The starting design is a 94-residue minibinder modelled against a bacterial MaoC-like domain-containing protein. Its first strand runs alongside a strand of the target, joined backbone to backbone, while its helix and the preceding loop rest against the target's helices. Nothing here was tested at the bench: the structures and all changes in binding are computed.

Target sequence: MNCDESREYIKIELCQLVRYAHASYDFNPIHTNKDQANKIGLHNVIAHGMYIMGIAAIELTKRFGINHIKEFSARFTSMTFPGEKIKTICTIEKNSLSGEIKVININEEIKLIGTFNLK

Starting design: QRPPPDLADFGAEFTVRPEPLGENFYRVDFFRERDGKRRFIFRVTVQILPDEGKVVIRSLETGKERVMPLEDFAFLLGAILGSAASAARRLFLQ

Predicted starting complex, target first:
Amino acid sequence: MNCDESREYIKIELCQLVRYAHASYDFNPIHTNKDQANKIGLHNVIAHGMYIMGIAAIELTKRFGINHIKEFSARFTSMTFPGEKIKTICTIEKNSLSGEIKVININEEIKLIGTFNLK
Amino acid sequence: QRPPPDLADFGAEFTVRPEPLGENFYRVDFFRERDGKRRFIFRVTVQILPDEGKVVIRSLETGKERVMPLEDFAFLLGAILGSAASAARRLFLQ
């Protein structure tokens, strides 16, 4: 049964990145200042990689409960720009305590890929 | 072509371990994985205060705290992860 598929994309917006910068204390201007991003060849600011990892972690906590998460590991595979819509996909086999997770956009570009362990 | 700073760590993994310490109280450890080695970066505690509508994140190394609204609870793990990364960067740059 394929009940794990997420059908709901969320849109990444600049205001979220500014809010995240304040929460994380990560004020690297590549995330908040388009002119600084342009200087390094980006057409716009980019989301913090850790913000994308946090979005994936939210899906894990919604599904399994934070008390049951032993660890979550992730590797960043591409940048996420404001305006992109992303969703998180969790996959875990029946009776397993280990699963896989990825974050994709509407074009199926992978933003993050990782694994998690439950307890 | 040089990757952006967030992607400079291709081939590396970041690992987060939440550990319950009590009711509404967690220790969150942050690690970086590189070349098969796991390196501890940073640890915070997270205290959820439902009656006050807030969450408190505190560095055990520096004692510094950050407080955020409880209504961000679905956002909470993302903020915890980000705070851990930011605190680790500050510790290494000081």

Each step makes one or two replacements in the binder and is compared with the reference, the best design up to that point.

## Step 1: P5V and S86D

What happens when P5V replaces a loop proline with no steady target contact, and S86D a helix serine that grazes target D26? The pair is predicted to be neutral, so the starting design stays the reference. V5 reaches target I40, while D86 finds no lasting partner. The added hydrophobic contact may be too peripheral to matter.

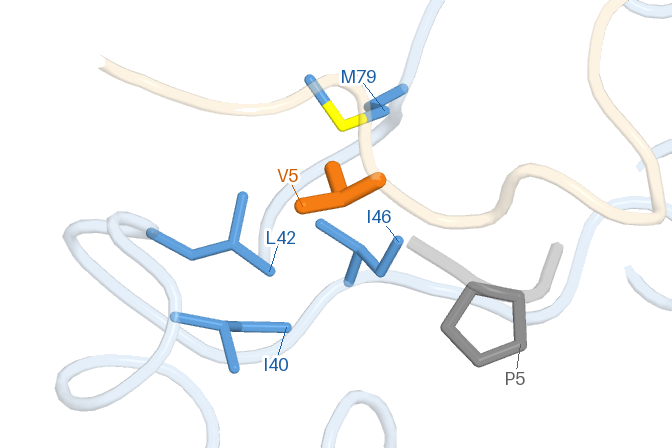
P5V near target I40, L42, I46 and M79, with the old binder overlaid on the new pose; old side chains are gray, new ones orange and target residues blue. Dashes in these pictures mark polar contacts in a single prediction; the text counts only contacts that most of the models share.

## Step 2: L76D and A79F

Loop residue L76 has no steady hold on the target, and helix residue A79 only brushes target Y20 and A23. What do L76D and A79F do? Together they are predicted to improve binding, and both enter the reference.

D76 lies against target I58 and hydrogen-bonds to T61, while F79 settles against target Y51, I55 and I58. An aromatic ring suits that hydrophobic patch, and a carboxylate suits the threonine hydroxyl beside it. Either replacement, or both, could account for the gain.

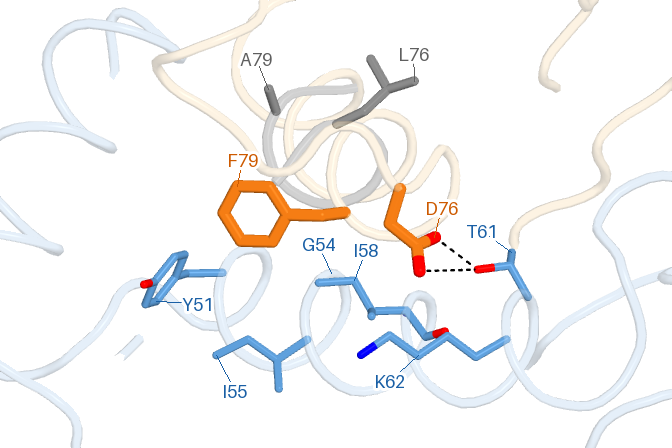
L76D and A79F beside target Y51, I55, I58 and T61, with the old binder overlaid.

## Step 3: S83T

Binder S83 sits in the helix against target Y20. Does the extra methyl group of S83T matter? The replacement is predicted to be harmless but brings no gain, and is set aside. T83 has no steady target contact, which suggests that the serine's contact contributes little here.

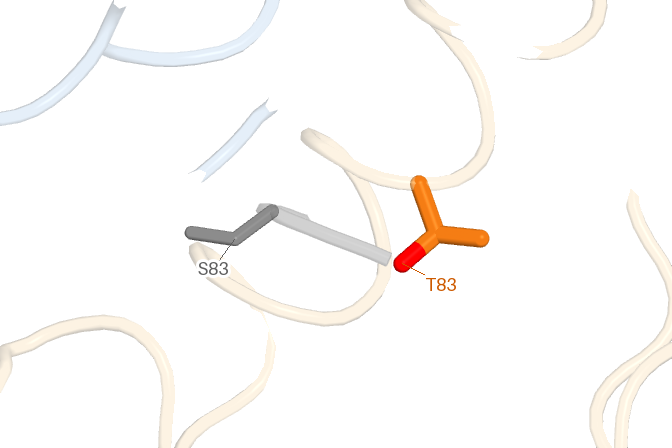
S83T with the old binder overlaid, and no target residue near enough to draw.

## Step 4: G78I and S83W

Is there room for bulk in the helix, with G78I at a glycine that skims target G54, A57, I58 and T61, and S83W at the serine beside target Y20? The predicted effect is neutral, and the reference stands. I78 still makes only glancing contact, and W83 meets target A23. Both seem to be accommodated without burying much useful surface.

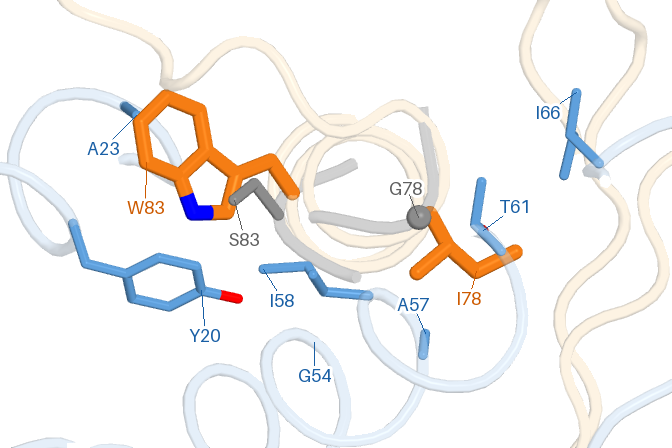
G78I and S83W near target Y20, A23, G54, A57, I58 and T61.

## Step 5: A12L and F14L

In the first strand, A12 lightly touches target A74, R75 and F76, while F14 contacts target M53 and F76 and bonds to the A74 backbone. How do A12L and F14L fare? Predicted binding is essentially unchanged, and neither is kept. L12 stays at the fringe, and L14 lies against target M50 and M53 with its backbone bond intact. Leucine appears to be an adequate hydrophobic substitute for the ring.

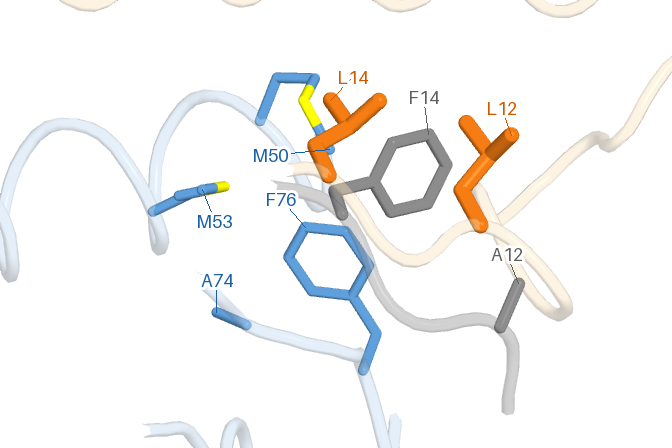
A12L and F14L with target M50, M53, A74 and F76.

## Step 6: P18I

Further along that strand, P18 leans on target I66. What comes of P18I? It is predicted to be neutral and is not adopted. I18 keeps the contact and adds a backbone hydrogen bond to target K70, plausibly because isoleucine has the amide hydrogen that proline lacks. Binder E19 loses its salt bridge to target K119, however, which may offset that bond.

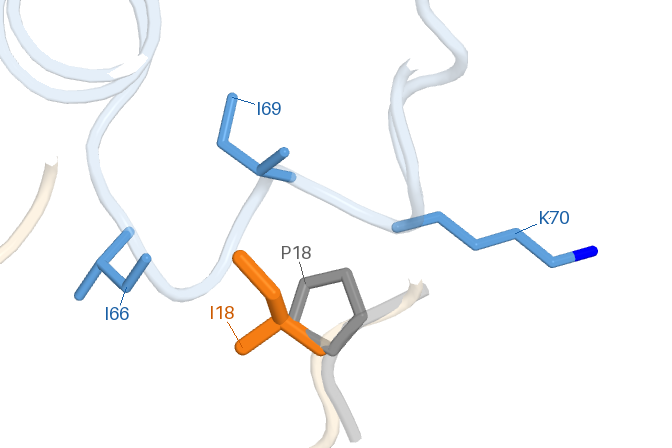
P18I beside target I66, I69 and K70.

## Step 7: A87R and R90N

Late in the helix, A87 touches target S24, and R90 contacts target Y25 and D26, with a hydrogen bond to the Y25 backbone. Do A87R and R90N shift the balance? The pair is predicted neither to improve nor to impair binding, leaving the reference as it is. R87 now lies along target Y25, while the shorter N90 only just reaches Y25 and D26. One arginine may partly stand in for the other.

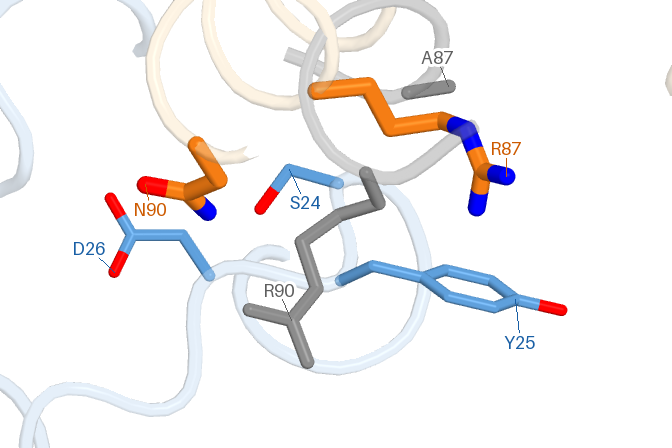
A87R and R90N near target S24, Y25 and D26, with the old binder overlaid.

## Step 8: G82I

Helix residue G82 makes faint contact with target Y20, M50 and G54. What does G82I do? It is predicted to be strongly beneficial, and it joins the reference.

I82 presses against target M53 and G54. Because G54 has no side chain, it probably leaves a hollow on the target helix that a binder glycine cannot fill. Isoleucine can supply that hydrophobic volume, and it also favors a helix more than glycine does. With no accompanying replacement, the gain belongs to this position.

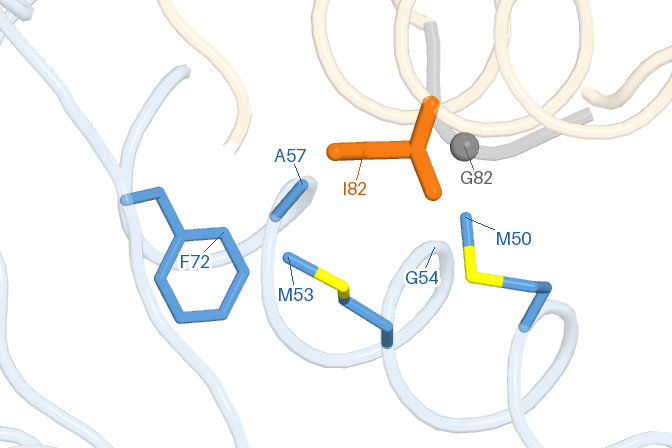
G82I among target M50, M53, G54, A57 and F72.

## Step 9: G78A and S83T

The backbone of binder G78 now hydrogen-bonds to target T61, and S83 still meets target Y20. Would the modest additions G78A and S83T register? They are predicted to be neutral and are not carried forward. A78 trades the T61 bond for contact with target A57, while T83 hydrogen-bonds to target Y20 and touches A23 and S24. Both positions look permissive, since neither small nor large replacements have moved the prediction.

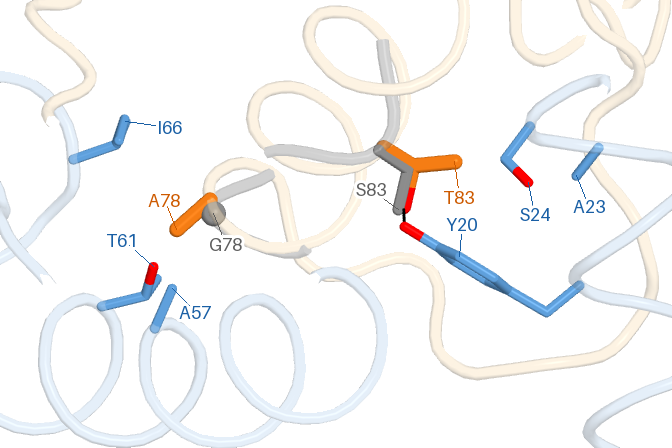
G78A and S83T with target Y20, A23, S24, A57 and T61.

## Step 10: A12F and T15V

A12 remains on the margin of target A74, R75 and F76, while T15 lies across target E71 and S73 and hydrogen-bonds to the latter. What follows from A12F and T15V? Binding is predicted to hold steady, so the reference does too. F12 engages no more than alanine did. V15 keeps threonine's branched shape and its contacts but loses the hydrogen bond, and binder E13 bonds to target S73 instead, perhaps compensating.

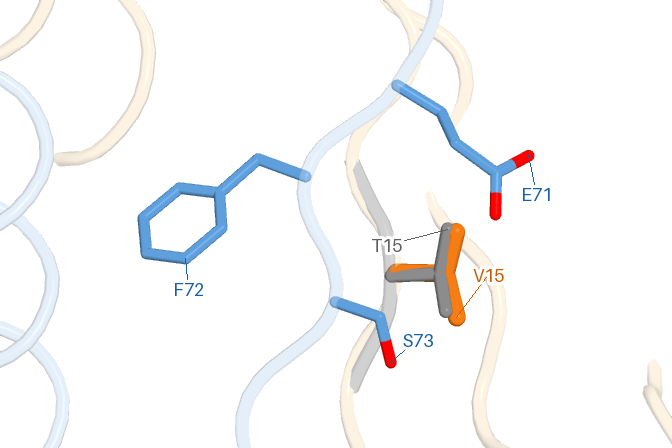
T15V against target E71, F72 and S73.

## Step 11: F10Y and D72V

Strand residue F10 rests on target T77, S78 and M79, and loop residue D72 on target A23. How do F10Y and D72V play out? Their predicted effect is neutral, and both are dropped. Y10 contacts target F76, S78 and M79, so the ring seems to do a similar job with a hydroxyl attached. V72 lets go of the target at no apparent cost.

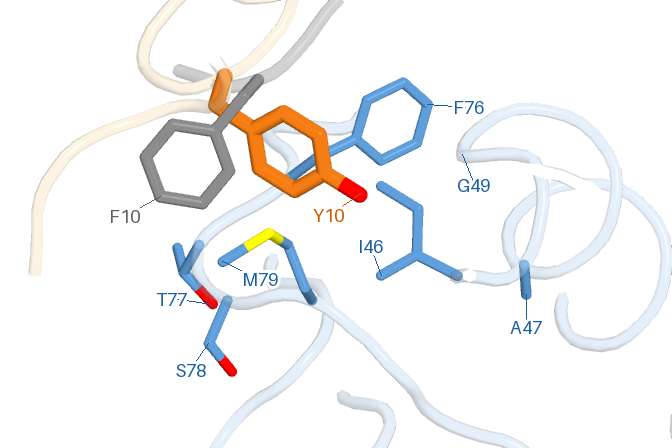
F10Y beside target F76, T77, S78 and M79.

## Step 12: V16I and S86P

Strand residue V16 bonds to the backbone of target F72, and helix residue S86 touches target M50. What is the effect of V16I with S86P? The combination is predicted to be deleterious and is discarded.

Both new residues keep those contacts, but binder D76 loses its bond to target T61 and binder F79 parts from target I55. Proline breaks a helix's internal hydrogen bonding, so P86 may disturb how the helix sits, although a cost from I16 cannot be excluded.

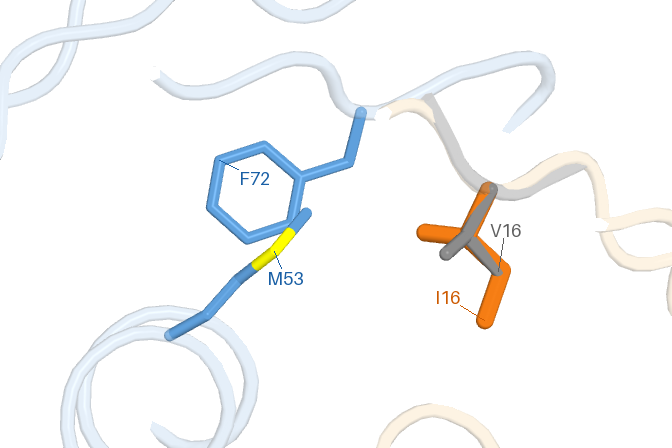
V16I near target M53 and F72.

## Step 13: L77P

At the start of the helix, L77 contacts target I66. How does L77P fare? It is predicted to be harmless, though no improvement, and the reference is retained. P77 touches both target T61 and I66. The first turn of a helix does not need its amide hydrogens for helical bonds, which likely explains why proline fits here.

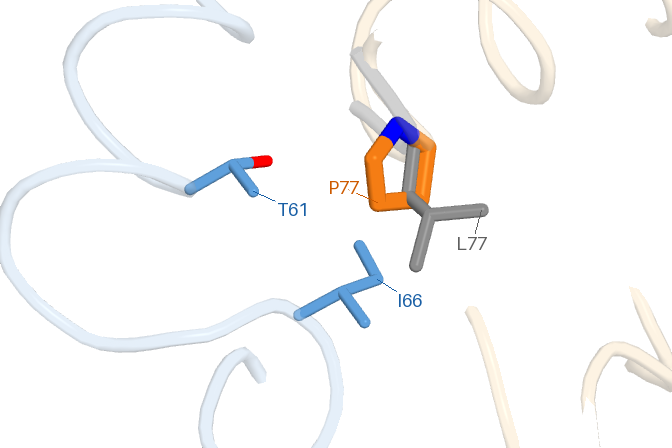
L77P next to target T61 and I66.

## Step 14: D9L and R66N

D9, in the first strand, touches target F76, and R66, in the fifth, lies against target Y25. What do D9L and R66N bring? They are predicted to impair binding severely, and neither is kept. L9 and N66 retain the same partners, and the only loss is between binder P18 and target I69. The contacts do not explain so large a drop, and neither replacement can be singled out.

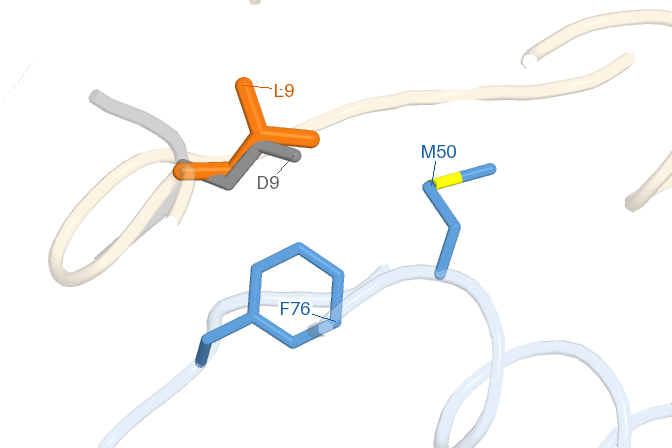
D9L with target M50 and F76.

## Step 15: F14W and I82A

F14 contacts target F76 and bonds to the A74 backbone, while I82 sits against target M53 and G54. Can bulk move from helix to strand through F14W and I82A? The exchange is predicted to be very harmful, so the reference stays.

W14 keeps its partners and adds target M53, but A82 only skims target M50, M53 and G54. Given the result of G82I, reopening the hollow is the likely cause, though the tryptophan could contribute.

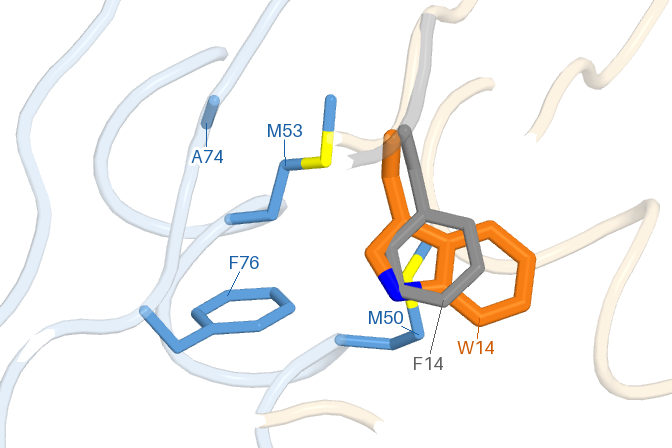
F14W among target M50, M53, A74 and F76.

## Step 16: P18I and R90N

P18 now touches target I69, and R90 contacts target Y25 and forms a salt bridge with target D26. What happens when P18I and R90N are combined? The pair is predicted to be beneficial and becomes part of the reference.

I18 again bonds to the backbone of target K70, and this time binder E19 keeps its salt bridge to target K119. N90 gives up its own salt bridge but hydrogen-bonds to the backbone of target S24, staying against Y25 and D26. Both replacements appeared in neutral steps before I82 arrived, so the gain may depend on their pairing or on the newer background.

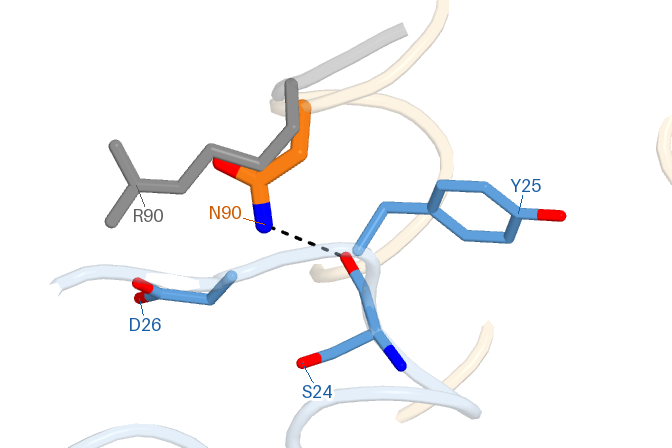
R90N beside target S24, Y25 and D26.

## What the target wants

The best design carries P18I, L76D, A79F, G82I and R90N. It is predicted to bind far better than the starting design, with a confidently modelled interface.

Final design: QRPPPDLADFGAEFTVRIEPLGENFYRVDFFRERDGKRRFIFRVTVQILPDEGKVVIRSLETGKERVMPLEDFAFDLGFILISAASAARNLFLQ

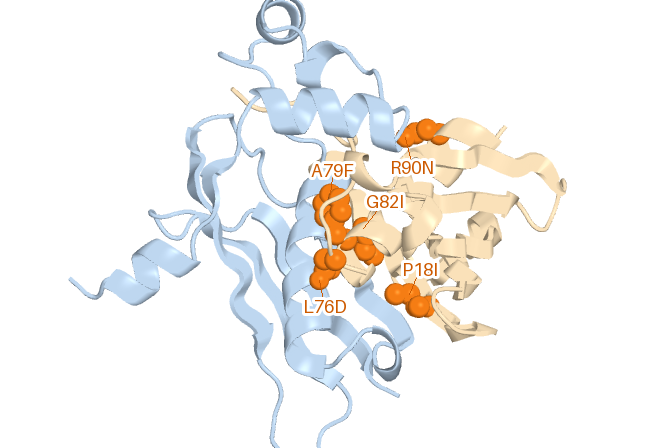
The final complex, with the target pale blue, the binder pale orange and side chains that differ from the start as orange spheres.

The predictions favor a binder that pairs a strand with the target and fills the hydrophobic surface next to it. Binder residues 11, 12, 14, 16 and 18 bond to the backbone of target F76, A74, F72 and K70, with a non-proline residue at 18 completing the run. Salt bridges from binder R17 and R38 to target E71, and from binder E19 to target K119, flank that pairing.

In the binder's helix, the clearest preference is for a substantial hydrophobic side chain such as isoleucine at 82, over target M53 and G54. An aromatic ring at 79 against target Y51, I55 and I58 is favored together with aspartate at 76 bonding to target T61. Asparagine at 90, reaching the target's S24 backbone, is favored in company with I18.

Binder positions 12, 78 and 83 tolerate varied side chains without predicted gain. The predictions argue against glycine or alanine at 82, against proline deep in the helix, at least alongside V16I, and against combining D9L with R66N.